Designing a nanobody against a bacterial rhodanese-like protein

The target is a bacterial rhodanese-like domain-containing protein.

Target sequence: MAETISRQELQEAISAGDVIVVETLRAEHFQQGHLPGAIHIQYEAIADRAGELLPDKDAQIVTYCSNTACRNCEIAANQLAAMGYTNVRKYAEGKQDWEEAGLPLEVPAAVKEATR

Starting nanobody, numbered sequentially along its chain: DVQLVESGGGLVQAGGSLRLSCAASGFTVSSVAMYWGRQAPGKGREWVSGIYAGGGYKAYASSVKGRFTISRDNAKNTLYLQMNNLKPEDTALYYCARVGWDLERGEDELYWGQGTQVTVSS

Predicted starting complex, target first:
């Protein structure tokens, strides 16, 4: 089982710049609002995308999803650990807990850019 | 228009220093994750360093850790890579990139600049 991080500790880590936060839900949920600074990687896409988006395997990484009934963040954390990531925790209470505490979410800005 | 323009490359002797710049336009450097990558002749592109949105978490490839420092200046909308104690192995074309949300694809994507050449002589 992946180690957990509390909401308070996560807030402090985000503010201090000590953590990379990963939302493991589908794109629609990320678009509706995500934790500050979060990167989107669906739990099914961890094997394909993590090497590119999370190239430092020793980074402090926190995965999250909707709430305590959602398993996405646990699955993602376990996959990352299997790939050699050494400092992965989950925020098990998820986006629902963040919102209920009155904390802000960000929405991604649409980006027009040339694909390389 | 989103643009990334790298500069500051050049020829330097081993042990020397250079500071690379990545001037961004069309977006705010603090709002997205940004990376430096490099490509030596005949090799694939390798990630060098990153700075993430939110709190600005900084990360480095093991080959450059302790020698390179990533930073950004939000007022100038510019990403930097300070490279110290340069080695011939650091010779490469250096690129900056941003992570950006593509609304139509529903995913984060990387967008790379055109690069600036760094050549380290022994």
């Amino acid at each position: 089982m992946a180690e957990t991080i509390s909401r308070q500790e996560l807030q402090e880590a985000i503010s201090a710049g000590d953590v990379i936060v990963v939302e493991t839900l589908r794109a629609e949920h990320f678009q509706q609002g995500h934790l500050p600074g979060a990167i989107h990687i669906q739990y099914e896409a961890i094997a394909d995308r993590a090497g590119e988006l999370l190239p430092d395997k020793d980074a402090q990484i926190v995965t999250y999803c909707s709430n305590t009934a959602c398993r996405n963040c646990e699955i993602a954390a376990n996959q990352l650990a299997a790939m050699g990531y050494t400092n992965v925790r989950k925020y098990a209470e998820g986006k629902q807990d963040w919102e209920e505490a009155g904390l802000p979410l960000e929405v991604p800005a649409a980006v027009k850019e040339a694909t390389r | 228009d989103v643009q990334l323009v790298e500069s500051g490359g050049g020829l330097v002797q081993a042990g020397g220093s250079l500071r690379l710049s990545c001037a961004a336009s069309g977006f705010t450097v603090s709002s997205v994750a940004m990376y430096w990558g490099r490509q030596a002749p005949g090799k694939g592109r390798e990630w060098v360093s990153g700075i993430y949105a939110g709190g600005g978490y900084k990360a480095y490839a093991s080959s450059v850790k302790g020698r390179f420092t990533i930073s950004r200046d939000n007022a100038k909308n510019t990403l930097y890579l300070q490279m110290n104690n340069l080695k011939p192995e650091d010779t490469a074309l250096y690129y900056c990139a941003r992570v950006g949300w593509d609304l139509e694809r529903g995913e984060d994507e990387l967008y790379w600049g055109q690069g600036t050449q760094v050549t380290v002589s022994s």

All structures and binding effects described here are computed predictions rather than laboratory measurements.

Trial 1. Q: What does Y57I do in the binder's CDR2 loop? A: It leaves predicted binding about the same, so the starting sequence remains the working design. Tyr57 rests against target Asp18 and Ala59, whereas isoleucine lies along target Asp18, Val19 and Ile20 and makes a backbone hydrogen bond with Gly17. Binder Trp112 loses its contact with target Arg116. The gains and losses may roughly cancel.

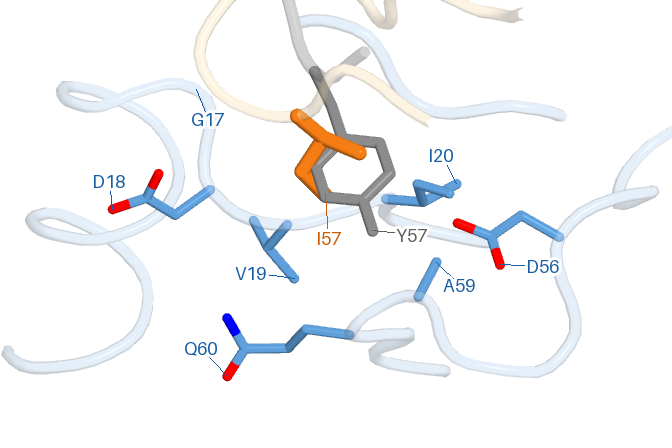
Y57I, with the old side chain in gray, the new one in orange, and target residues including Gly17, Asp18, Val19, Ile20 and Ala59 in blue. In every panel, a dashed line is a polar contact in that particular model; the text counts only contacts that most of the models share.

Trial 2. Q: How does Y35V/L110Y, in CDR1 and CDR3, fare? A: The variant is a far poorer predicted binder and is dropped. In the working design, Tyr35 hydrogen-bonds to the backbone of target Leu53, and Leu110 lies against target Glu52. Valine's side chain cannot make that bond, and tyrosine needs more room than leucine. Either could matter, but the variant cannot be placed reliably on the target, so its contacts are unknown.

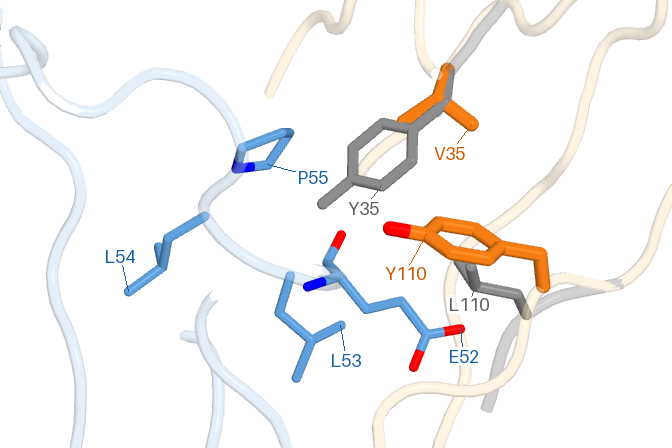
Y35V/L110Y laid onto the earlier design's pose, beside target Glu52, Leu53, Leu54 and Pro55.

Trial 3. Q: What happens with L110H alone? A: It is predicted to weaken binding greatly, and Leu110 stays. A polar ring replaces the aliphatic side chain beside target Glu52, and no dependable binding arrangement emerges. This suggests that leucine's shape or nonpolar character matters here, even next to a charged residue.

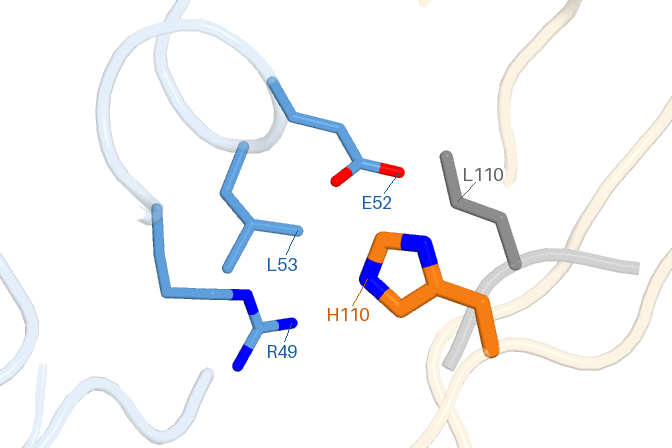
L110H with target Arg49, Glu52 and Leu53.

Trial 4. Q: What comes of A33F/W101S, in CDR1 and CDR3? A: The pair is expected to hurt badly and is discarded. Binder Ala33 has no consistent target contact, while Trp101 spreads across target Ala27, Phe30, Gln31, His40 and Pro108. The variant's position on the target is uncertain. Serine is probably too small to cover that patch, although the added bulk of Phe33 could also be responsible.

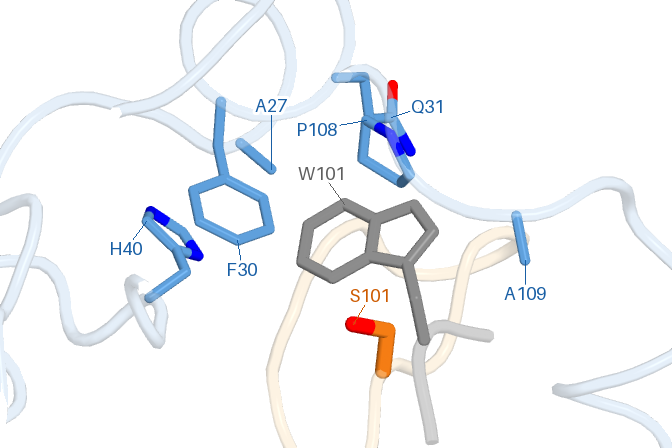
W101S with target Ala27, Phe30, Gln31, His40 and Pro108.

Trial 5. Q: How does A53Y/V99Y, in CDR2 and CDR3, compare? A: It gives a poorer predicted binder and is not kept. Binder Ala53 only grazes target Gly37, whereas Tyr53 sits against Pro36 and Gly37. Binder Tyr99 retains valine's contact with target Leu53, reaches Ile39 and hydrogen-bonds to the His40 backbone. Binder Trp112 leaves target Arg116, but it does so without penalty in trial 1, so the contacts do not explain the decline.

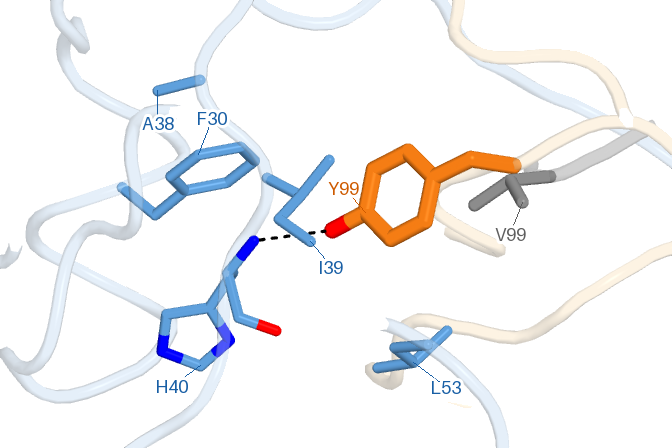
V99Y with target Phe30, Ile39, His40 and Leu53.

Trial 6. Q: What is the effect of W101Y/L103I in CDR3? A: Predicted binding is essentially unchanged, and the working design stands. Compared with tryptophan, Tyr101 gives up target Ala27, keeps Phe30, Gln31, His40 and Pro108, and adds a hydrogen bond to Gln31. Binder Ile103 meets target Ala110 as leucine does, and binder Trp112 loses target Arg116. A smaller aromatic ring seems able to cover most of the patch.

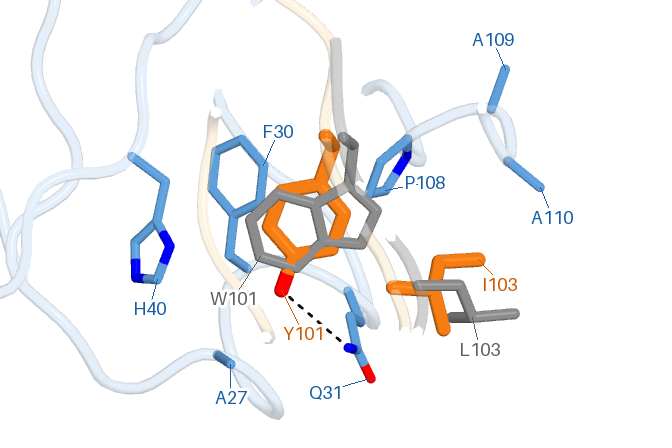
W101Y/L103I with target Ala27, Phe30, Gln31, His40, Pro108 and Ala110.

Trial 7. Q: And L103I by itself? A: It is expected neither to help nor to hurt, and is not adopted. Both side chains are nonpolar, similar in size and in contact with target Ala110. Read alongside trial 6, this implies that W101Y is also roughly neutral in this setting.

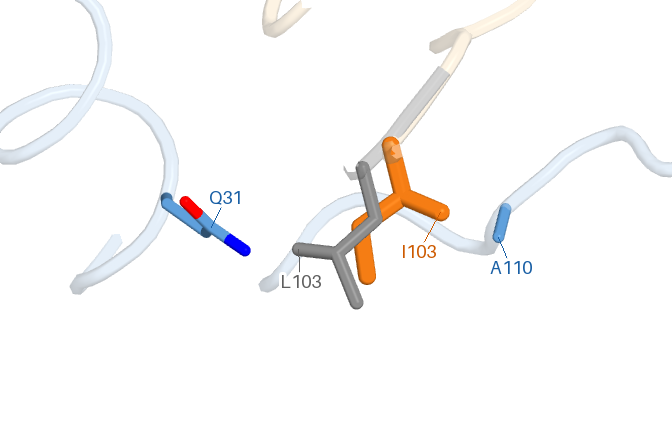
L103I with target Gln31 and Ala110.

Trial 8. Q: What does Y52I do in CDR2? A: It yields a comparable predicted binder, so Tyr52 stays. Tyrosine leans on target Ile20, while isoleucine touches the stretch from Gly17 to Ile20. Binder Tyr57 picks up target Asp56, and binder Trp112 loses target Arg116. The wider reach along this target segment brings no evident advantage.

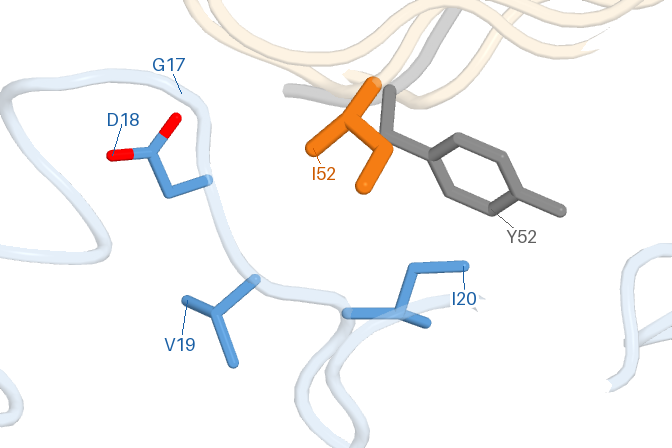
Y52I, with the old binder laid onto the new pose, beside target Gly17, Asp18, Val19 and Ile20.

Trial 9. Q: What follows from the CDR3 charge reversal E109R? A: It is predicted to strengthen binding greatly, and the variant becomes the working design. Glu109 only brushes target Arg49, and Arg109 only brushes target Arg49 and Leu53. Binder Tyr111 loses target Ala114, and binder Trp112 loses target Arg116. These contacts do not account for the gain. Longer-range attraction to acidic target residues such as Glu52 is one possible reason.

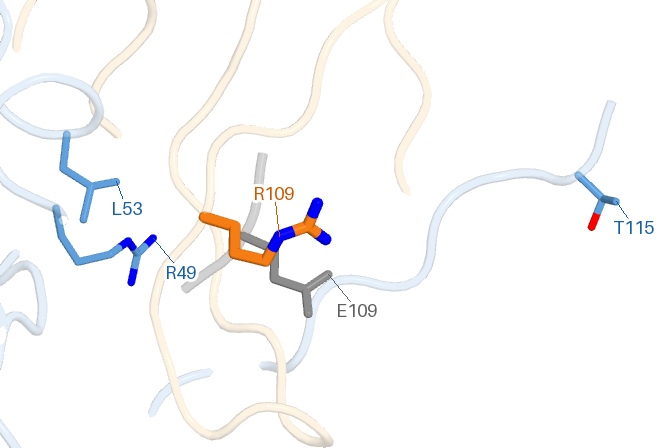
E109R with target Arg49, Leu53 and Thr115.

Trial 10. Q: How does G56Y/Y111Q, in CDR2 and CDR3, turn out? A: It is expected to hurt and is set aside. Binder Gly56 skims target Ala16, Gly17 and Asp18, while Tyr56 skims only Ala16. Binder Tyr111 rests on target Val111 and Glu113, but glutamine finds no lasting partner. Binder Arg109 also comes close to the like charge of target Arg49. The effects of the two edits cannot be separated.

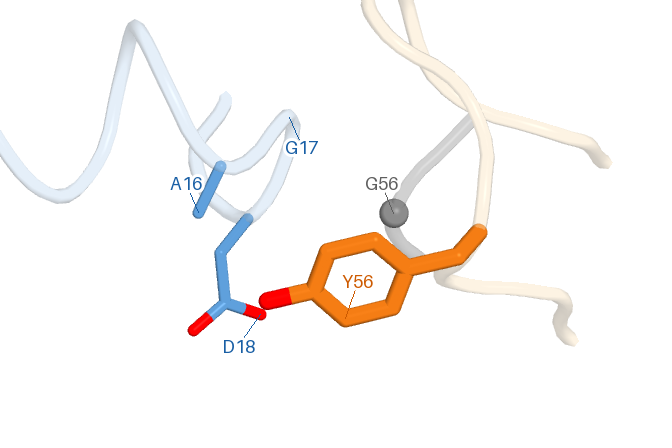
G56Y with target Ala16, Gly17 and Asp18.

Trial 11. Q: What about R109Y in CDR3? A: The result is a far poorer predicted binder, so Arg109 is retained. Tyrosine keeps a faint contact with target Arg49 and loses the faint one with Leu53, which hardly explains so large a change. Since both glutamate and tyrosine trail arginine, the benefit probably comes from arginine itself, perhaps its positive charge, rather than from merely removing an acid.

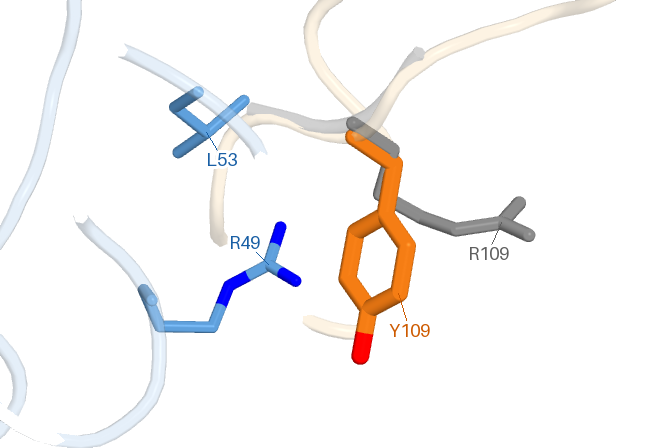
R109Y with target Arg49 and Leu53.

Trial 12. Q: What does Y57M/Y111R do in CDR2 and CDR3? A: It is predicted to weaken binding and is not carried forward. In the working design, Tyr57 hydrogen-bonds to target Asp56, contacts target Ala59 and shares a backbone hydrogen bond with Gly17. Methionine keeps the backbone bond but trades the other contacts for target Asp18. Binder Arg111 loses tyrosine's contacts with target Val111 and Glu113, and binder Arg109 approaches target Arg49. Losing the Tyr57 ring and hydroxyl may contribute, though isoleucine is tolerated there in trial 1.

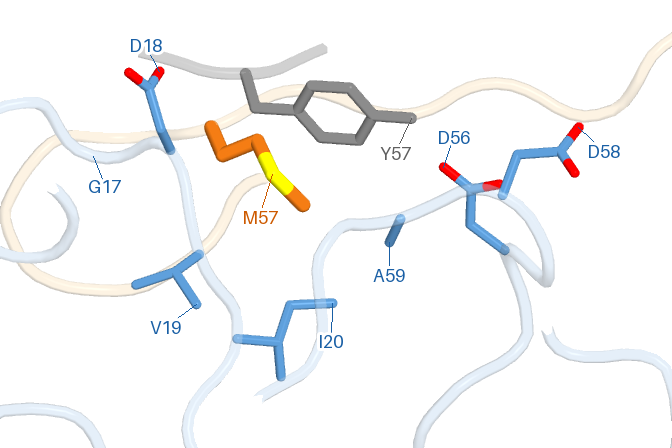
Y57M with target Gly17, Asp18, Asp56 and Ala59.

Trial 13. Q: How does G56R/Y111M, in CDR2 and CDR3, fare? A: It is expected to help, and both edits enter the working design. Arg56 narrows glycine's light contacts to target Asp18, and Met111 lets go of target Val111 and Glu113. Binder Tyr52 gains a hydrogen bond to target Asp56, and binder Gly54 a backbone hydrogen bond with target Gly17. Meanwhile, target Leu53 loses its hydrogen bond from binder Tyr35 and its contact with binder Leu110, and binder Arg109 again nears target Arg49. The new bonds may outweigh the losses, but neither edit can be credited alone.

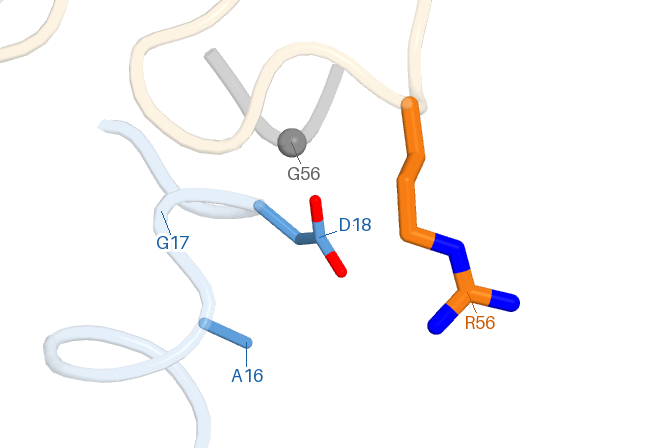
G56R with target Ala16, Gly17 and Asp18.

Trial 14. Q: What results from G106I/L110G in CDR3? A: The variant is a poorer predicted binder and is dropped. Gly106 lightly touches target Ala27, while Leu110 lies against target Glu52 and hydrogen-bonds to it through its own backbone. Neither replacement holds a regular contact, and the binder sits differently on the target. Losing leucine is a plausible cause, in keeping with trial 3, but Ile106 could also reshape the loop.

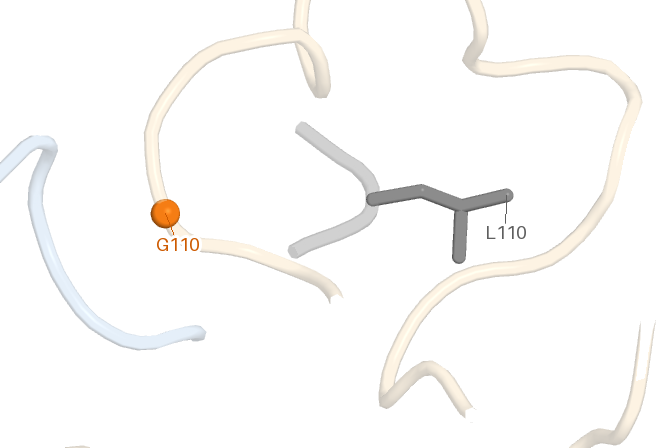
L110G, with the old binder laid onto the new pose and no target residue near enough to be drawn.

Trial 15. Q: What happens with Y35F/R56G, in CDR1 and CDR2? A: The pair is predicted to strengthen binding and joins the working design. Tyr35 by now only rests on target Pro55, whereas phenylalanine, lacking the hydroxyl, meets both Leu53 and Pro55. The restored Gly56 grazes target Gly17 instead of Asp18. As the binder shifts, its Tyr52 exchanges target Asp56 and Ala59 for Ile39 and a hydrogen bond to the Leu53 backbone. Binder Ala53 settles against target Gly37, and binder Gly54 loses its bond to target Gly17. A closer nonpolar fit may explain the gain, though the edits are not tested separately.

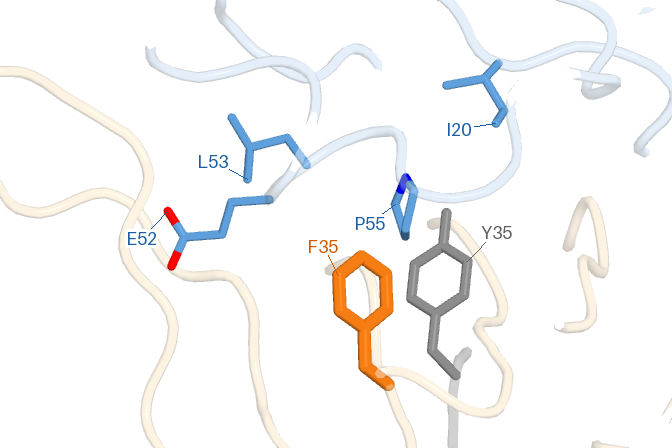
Y35F with target Ile20, Glu52, Leu53 and Pro55.

Trial 16. Q: How does A53S/W101Y, in CDR2 and CDR3, compare? A: It is expected to hurt, and the working design stands. Ser53 loosens alanine's contact with target Gly37. Tyr101 loses target Ala27, keeps tryptophan's other contacts, including a hydrogen bond to Gln31, and adds a hydrogen bond to His40. Binder Leu103 gains target Gln31. The earlier tolerance of W101Y casts suspicion on serine, but the surrounding design has changed since then.

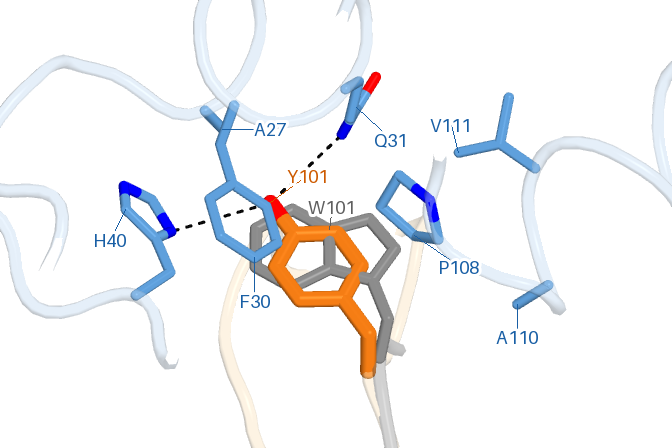
W101Y with target Ala27, Phe30, Gln31, His40 and Pro108.

Trial 17. Q: What is the effect of D108R/L110R in CDR3? A: It is predicted to weaken binding sharply and is rejected. Binder Asp108 hydrogen-bonds to the backbone of target His40, uses its own backbone to bond with Arg49, and touches Leu53. Binder Leu110 rests on target Glu52. The variant has no trustworthy placement, so the cause is uncertain, but two long, positive side chains could crowd this region or repel target Arg49.

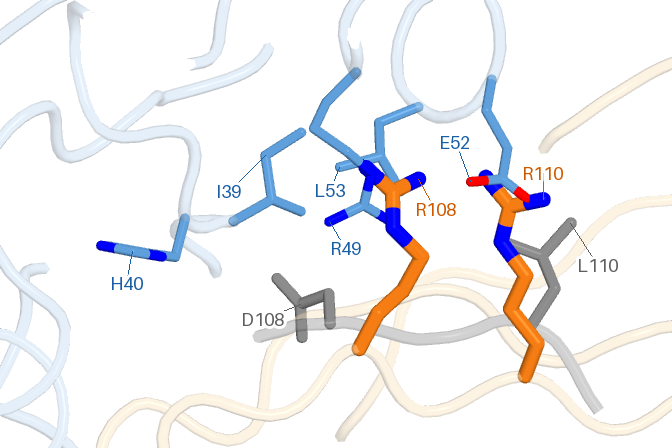
D108R/L110R laid onto the earlier design's pose, beside target Ile39, His40, Arg49, Glu52 and Leu53.

The best design overall comes from trial 15. It carries Y35F/E109R/Y111M and is a far better predicted binder than the start, with a confidently modelled interface.

Final sequence: DVQLVESGGGLVQAGGSLRLSCAASGFTVSSVAMFWGRQAPGKGREWVSGIYAGGGYKAYASSVKGRFTISRDNAKNTLYLQMNNLKPEDTALYYCARVGWDLERGEDRLMWGQGTQVTVSS

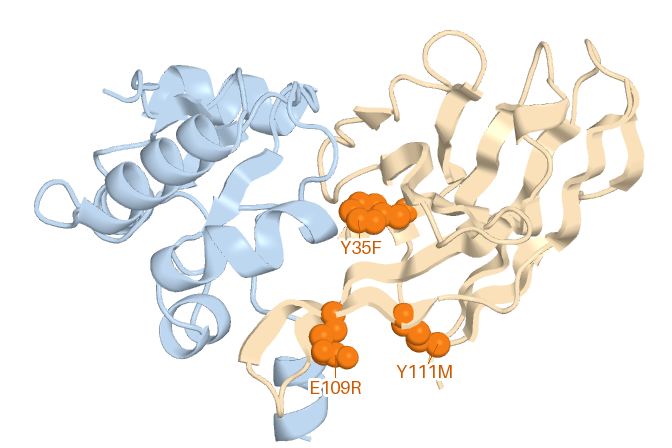
The whole final complex, with the target in pale blue, the binder in pale orange and the side chains that differ from the start as orange spheres.

Against this target, the predictions favor aromatic side chains on its largely nonpolar patches. Binder Phe35 covers target Leu53 and Pro55, with framework Trp47 alongside on target Pro55 and Asp56. Binder Tyr52 spans target Ile20 and Ile39, and binder Tyr57 covers target Gly17 to Ile20, Ala59 and Gln60, although isoleucine is tolerated at either position in the starting design. Binder position 101 appears to need a broad ring against target Phe30, Gln31, His40 and Pro108, with tryptophan the safest choice.

Elsewhere on the binder, the predictions favor Ala53 against target Gly37, leucine or isoleucine at 103, Asp108 bonding to the target His40 backbone, and Leu110 beside target Glu52. Binder Glu107 forms a salt bridge with target Arg49, though no trial tests it. Arginine at binder position 109 gives the clearest predicted gain despite little direct contact, while position 111 seems not to need a target partner.

The predictions argue against giving up Arg109 or Leu110 and, on the evidence of paired edits only, against serine at 101, arginine at 108, or tyrosines at both 53 and 99. Extra contacts alone do not make a better predicted binder.